Target, a Streptomyces protein of peptidase inhibitor family I36: MTRTPIRRRVAAVATTALLALGTGALSASPASAAPAGCPSGAACIYGGPDGSGGVTNQYWSRGVHKLYNQVGVHTVFNNQTDDWKFQLCRGSNGEDCDWTFYEGAWTDLDLTPFNSVIVSP

Starting nanobody: QVQLVESVGGLVQPGDSLRLSCAASGPTFGAFILAWFRQVPGKEREFVSHILAKGRTKYADSVEGRFTISRDSAKRTVYLQMNTLAPEDTAAYYCAALNPRTTSPEKAEGYGSWGQGTLVTVSS

Backbone model:
Amino acid sequence: MTRTPIRRRVAAVATTALLALGTGALSASPASAAPAGCPSGAACIYGGPDGSGGVTNQYWSRGVHKLYNQVGVHTVFNNQTDDWKFQLCRGSNGEDCDWTFYEGAWTDLDLTPFNSVIVSP
Amino acid sequence: QVQLVESVGGLVQPGDSLRLSCAASGPTFGAFILAWFRQVPGKEREFVSHILAKGRTKYADSVEGRFTISRDSAKRTVYLQMNTLAPEDTAAYYCAALNPRTTSPEKAEGYGSWGQGTLVTVSS
């Protein structure tokens, strides 16, 4: 009768090394993929470009929302549904809107000149 | 700025199918509204179809049911599948990318980048 097979979990050891520094599939296929972290139904501004810095602003409700201290390039992503639009405006009360993000649109944009956003159907 | 390159068109017979593709490239490429327009000489560019970043589509009445727009975001490519082609579909076909400052995604003036166009000829 053969004894229990020798349990060499040698293969299990190899997997730990892959996760040591994790990480980050900054997969750029990625260059075409929508940035992570913005919930479905929201419009989002990120802390930096290329989806970096995490979502710092989320917008869910219709109307004008003021922007404060948005300097430099940030990712903007309209992850809303039902054909809702997200606009970037130079005025602080939704005036002079230079950019319209249609459903699913995203890009990096210099937000320095913008002082409000509009969420609308 | 976005650069757009259409596939080669062709000469086909009535009832045939043809698939066009349009590759998009550029440093600020994100999820764009991409569209197909067509132009018969002596006429204005006519809207054919567009596709939003999340895949919502729209078609001109003259092509609905026969043409299908689709996109492959990983390849940065939009396609136009043209079925049941008729001589009336003979035109130069243009791929276009929406100007983000526009509110008119069905009008040619709303588009800021254009391909060079490709000829589709449906013989009779």

The starting design sat against the target's D98–D108 stretch, where two strands and their connecting loop present aromatic W99, Y102 and W106 alongside acidic D98 and E103. Target S32, N79 and D83 flanked this site. Numbering is sequential along each chain, with no antibody scheme applied. All structures and outcomes here were computed, so every statement about binding is a prediction.

The first variant changed T to N at position 28 in CDR1, where threonine only grazed target T107. Predicted binding was essentially unchanged, and the starting sequence remained the working design. N28 hydrogen-bonded to T107, but the pose shifted and binder K54 lost its bonds to the backbone of target N79 and Q80, perhaps cancelling the gain.

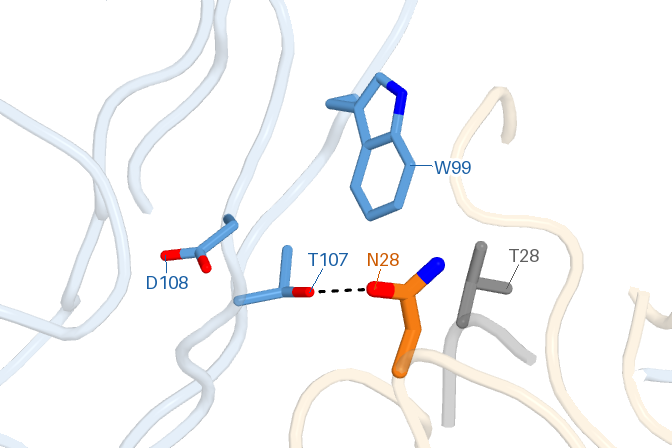
T to N at position 28 near target W99, T107 and D108, with the old side chain gray, the new one orange and target residues blue. Only one of the repeated predictions is pictured each time, with dashes for its possible hydrogen bonds; the text goes by what most predictions agree on, which may be fewer bonds.

Next came I to V at position 33 in CDR1 and R to Q at position 56 in CDR2. I33 had rested on target Y102, while R56 touched target D83 and formed a salt bridge with E103. The pair was predicted to bind worse and was dropped. No reliable pose emerged, though removing a positive charge beside acidic residues was a plausible cost.

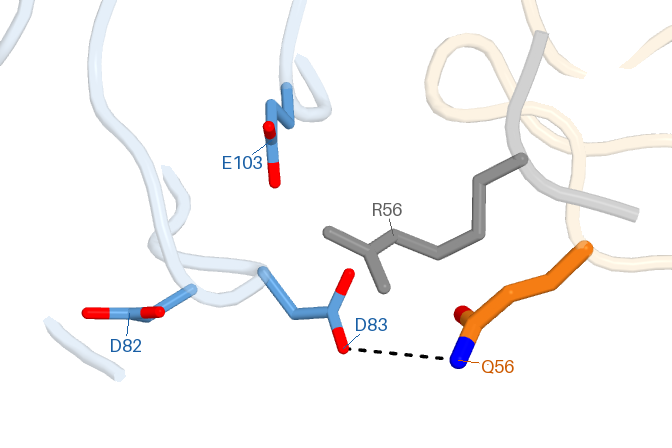
R to Q at position 56, with target D82, D83 and E103.

Another variant combined I to W at position 33, against target Y102, with K to R at position 54 in CDR2. The lysine had hydrogen-bonded to target N79 and Q80 and lain along E103 and G104. These changes were predicted to destabilize the complex and were discarded. Both added bulk, but the model could not place the binder well enough to show crowding.

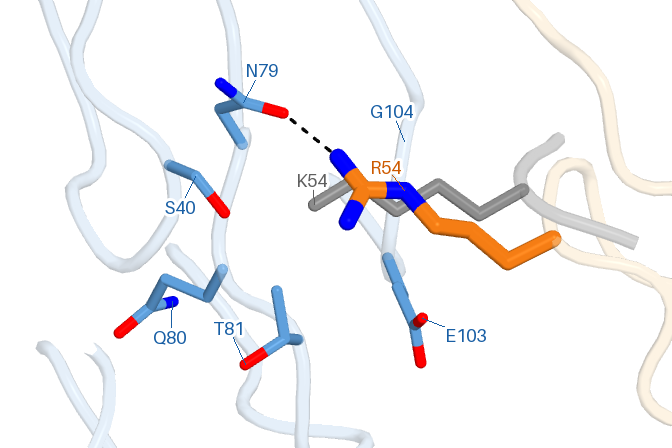
K to R at position 54, with target N79, Q80, E103 and G104.

A to Y at position 53 in CDR2 was paired with P to A at position 105 in CDR3. The old residues touched target G104 and Y102, respectively. This variant was predicted to bind worse and was set aside. Its pose was uncertain, leaving the cause unresolved.

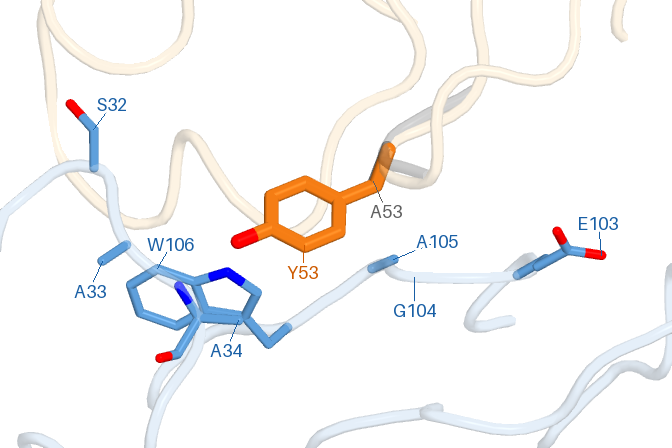
A to Y at position 53, laid onto the earlier pose near target E103, G104 and A105.

The following variant made A to Y at position 31 in CDR1 and R to K at position 101 in CDR3. The alanine had contacted target W106, and the arginine target D98. Together they were predicted to stabilize the complex greatly, and this became the working design. Y31 spread across target W99, T100, F101, A105 and T107, hydrogen-bonded to the T100 backbone and paired backbones with W106. K101 formed a salt bridge with D98, while binder K54 lost its hold on target N79 and Q80. Burying an aromatic ring and pairing charges could both have helped.

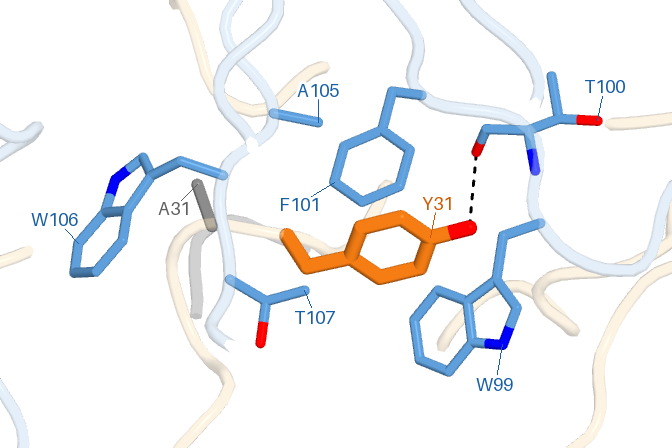
A to Y at position 31, with target W99, T100, F101, W106 and T107.

K to Y at position 54 was then tried with P to F at position 105. The lysine now lay against target E103 and G104, and the proline just brushed Y102. The variant was predicted to bind much worse and was not kept. The rings may have been too large, but there was no dependable pose to check.

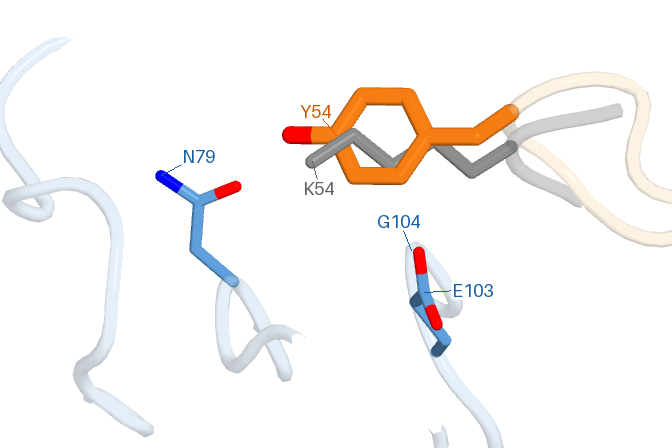
K to Y at position 54, laid onto the earlier pose near target N79, E103 and G104.

G to N at position 30 in CDR1 came with P to R at position 105. The glycine had shared a backbone hydrogen bond with target W106, and the proline had little contact with Y102. This pair was predicted to bind much better, and both changes were carried forward. N30 kept the backbone bond, leaned on W106 and hydrogen-bonded to the backbone of target A31. R105 lay against Y102 and took over a salt bridge to target D83 from binder R56. Arginine probably suited this spot because it can cover a ring while reaching an acid, though the two changes shared the credit.

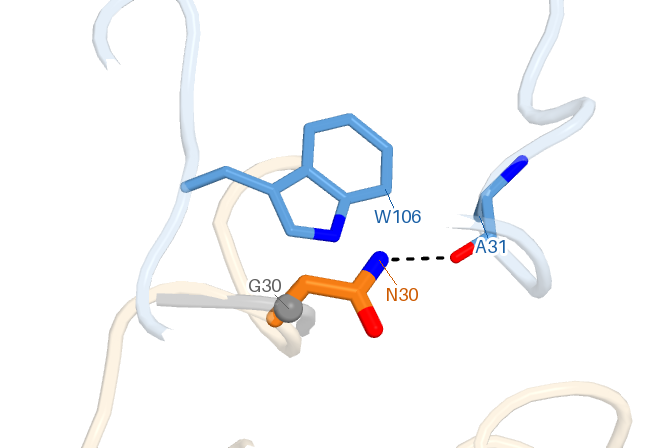
G to N at position 30, with target A31 and W106.

The next changes were N to W at position 30, which contacted target A31 and W106, and Y to N at position 31, which covered target W99, T100, F101 and T107. They were predicted to destabilize the complex severely and were dropped. W30 found no lasting contact, and N31 touched only W106. Binder F32 picked up target F101, A105 and T107, but apparently could not replace what the loop had lost.

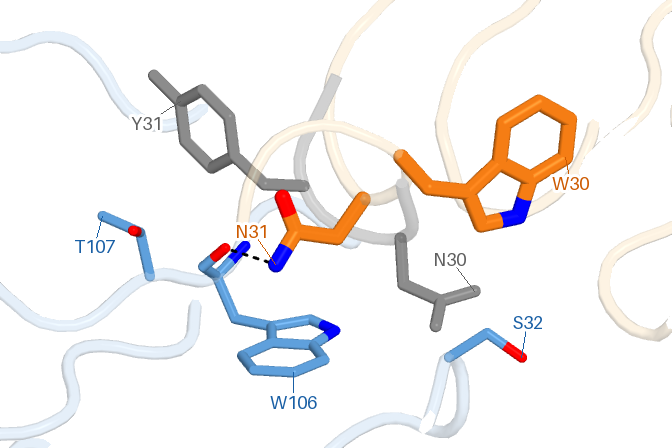
N to W at position 30 and Y to N at position 31, with target S32, W106 and T107.

R to W at position 105 was tested alone, replacing the residue that spanned target D83 and Y102. It was predicted to bind much worse, so arginine stayed. W105 touched and hydrogen-bonded to Y102 but could not pair with D83. Binder R56 regained that salt bridge, while binder L52 lost Y102 and K54 lost a backbone bond to target E103. The ring probably removed a useful charge and unsettled CDR2.

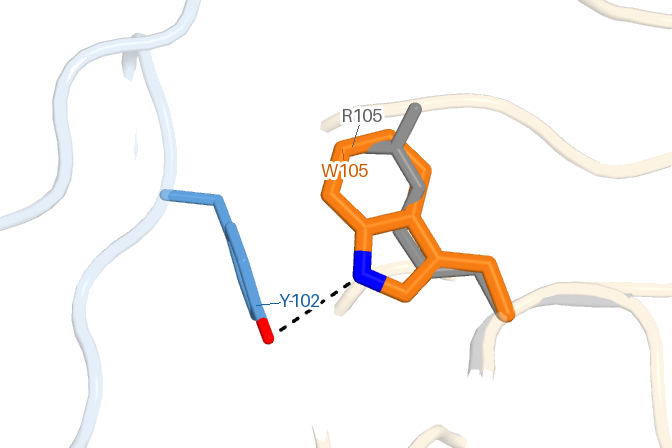
R to W at position 105, with target Y102.

T to H at position 28 returned to the threonine that skimmed target T107. This change was predicted to stabilize the complex and entered the working design. H28 hydrogen-bonded to T107, as asparagine had, but also pressed against T107 and target W99. That extra ring contact was the likely advantage.

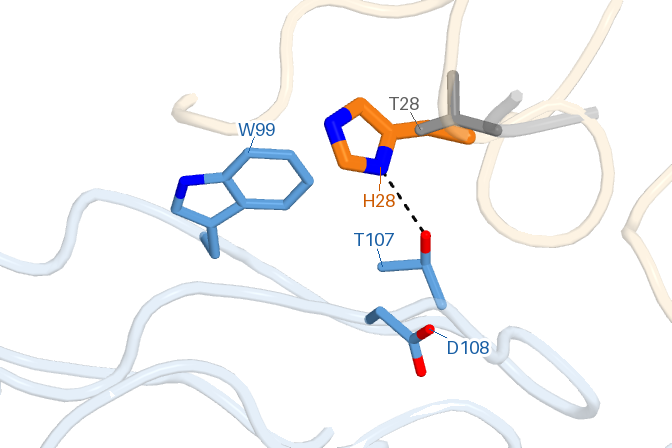
T to H at position 28, with target W99, T107 and D108.

Y to W at position 31 was combined with R to P at position 105. The tyrosine had covered the patch around target W99 and F101, and the arginine had engaged D83 and Y102. The variant was predicted to bind far worse and was discarded. W31 retained most contacts but no longer packed against target T100, while P105 made no consistent contact. Losing the arginine again probably mattered, so tryptophan's own effect was unclear.

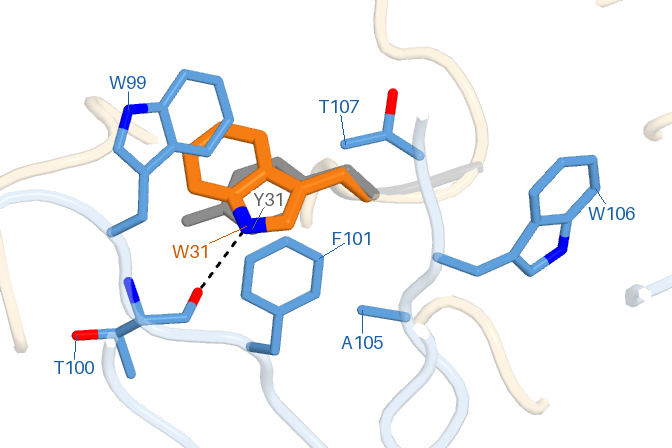
Y to W at position 31, with target W99, T100, F101 and T107.

P to L at position 100 in CDR3 altered a residue that rested on target W99 and paired backbones with T100. It was predicted to destabilize the complex, and proline stayed. L100 kept both interactions, so the contacts did not explain the result. Proline's rigidity may have held the loop in shape.

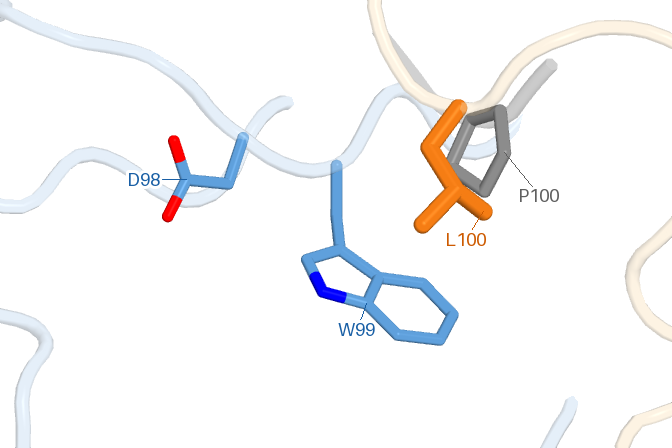
P to L at position 100, with target D98 and W99.

N to Y at position 30, beside target W106, was then tried together with P to L at position 100, beside target W99 and T100. The combination was predicted to bind much worse and was dropped. Y30 kept the W106 contacts, but L100 lost its backbone bond, binder H28 stopped packing against target T107, and framework S73 left target S32. The penalty exceeded that of leucine alone, suggesting that tyrosine added to it.

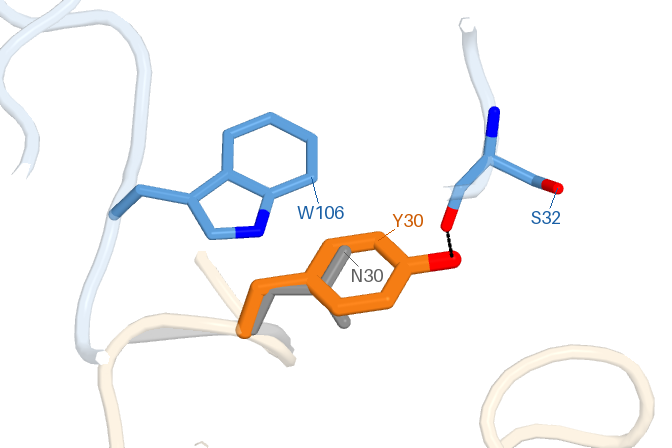
N to Y at position 30, with target S32 and W106.

I to V at position 33 was paired with K to S at position 54, where the old residues touched target Y102 and E103, respectively. The variant was predicted to bind better and became the working design. V33 still met Y102, and S54 hydrogen-bonded to both the backbone and side chain of E103. A short polar residue seemed to fit this turn, although neither change was isolated. Valine's acceptance also pointed to glutamine at 56 as the earlier liability, albeit in a different background.

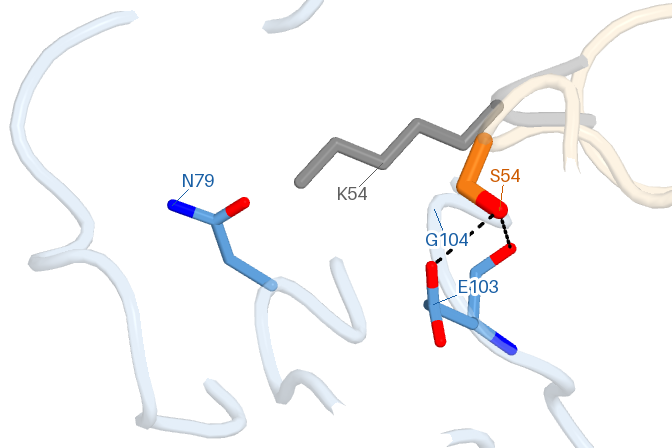
K to S at position 54, with target N79, E103 and G104.

Y to K at position 31 replaced the ring lying across target W99, T100, F101 and T107. It was predicted to bind worse, and tyrosine was retained. K31 preserved the hydrogen bonds and most contacts but no longer packed against T100. A flexible, charged chain probably suited this aromatic patch less well.

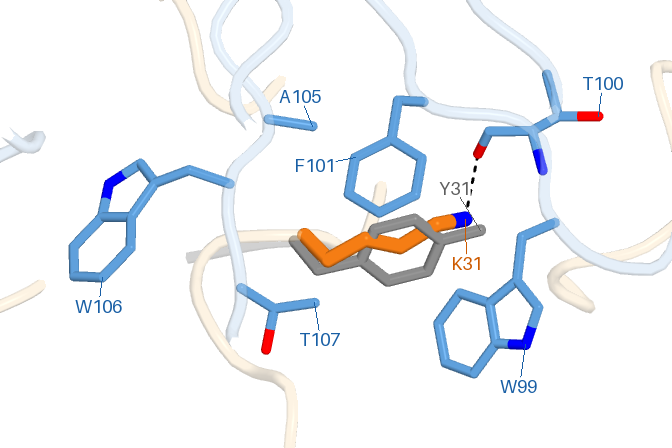
Y to K at position 31, with target W99, T100, F101 and T107.

The best design overall carried H28, N30, Y31, V33, S54, K101 and R105. It was predicted to bind much better than the start, with a confidently modelled interface.

Final nanobody: QVQLVESVGGLVQPGDSLRLSCAASGPHFNYFVLAWFRQVPGKEREFVSHILASGRTKYADSVEGRFTISRDSAKRTVYLQMNTLAPEDTAAYYCAALNPKTTSREKAEGYGSWGQGTLVTVSS

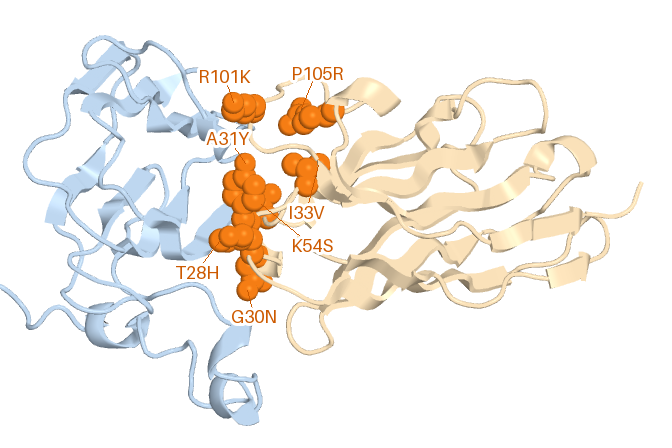
The final complex, with the target pale blue, the binder pale orange and side chains that differ from the start as orange spheres.

For this target, the predictions favor a binder that covers the aromatic strand surface, bonds to its backbone and meets the nearby acids with positive charge. In CDR1, that means tyrosine at 31 over target W99 and F101, histidine at 28 against W99 and T107, a compact polar residue at 30 beside W106, and a modest aliphatic residue at 33 on Y102. In CDR2, they favor small residues at 53 and 54 along target E103–A105, with arginine at 56 pairing with E103. In CDR3, they favor proline at 100 on target W99, lysine at 101 for D98, and arginine at 105 spanning D83 and Y102. They disfavor giving up Y31, P100 or R105. Large aromatics at 30, 33, 53, 54 or 105 also fared poorly, though only the tryptophan at 105 was tested alone.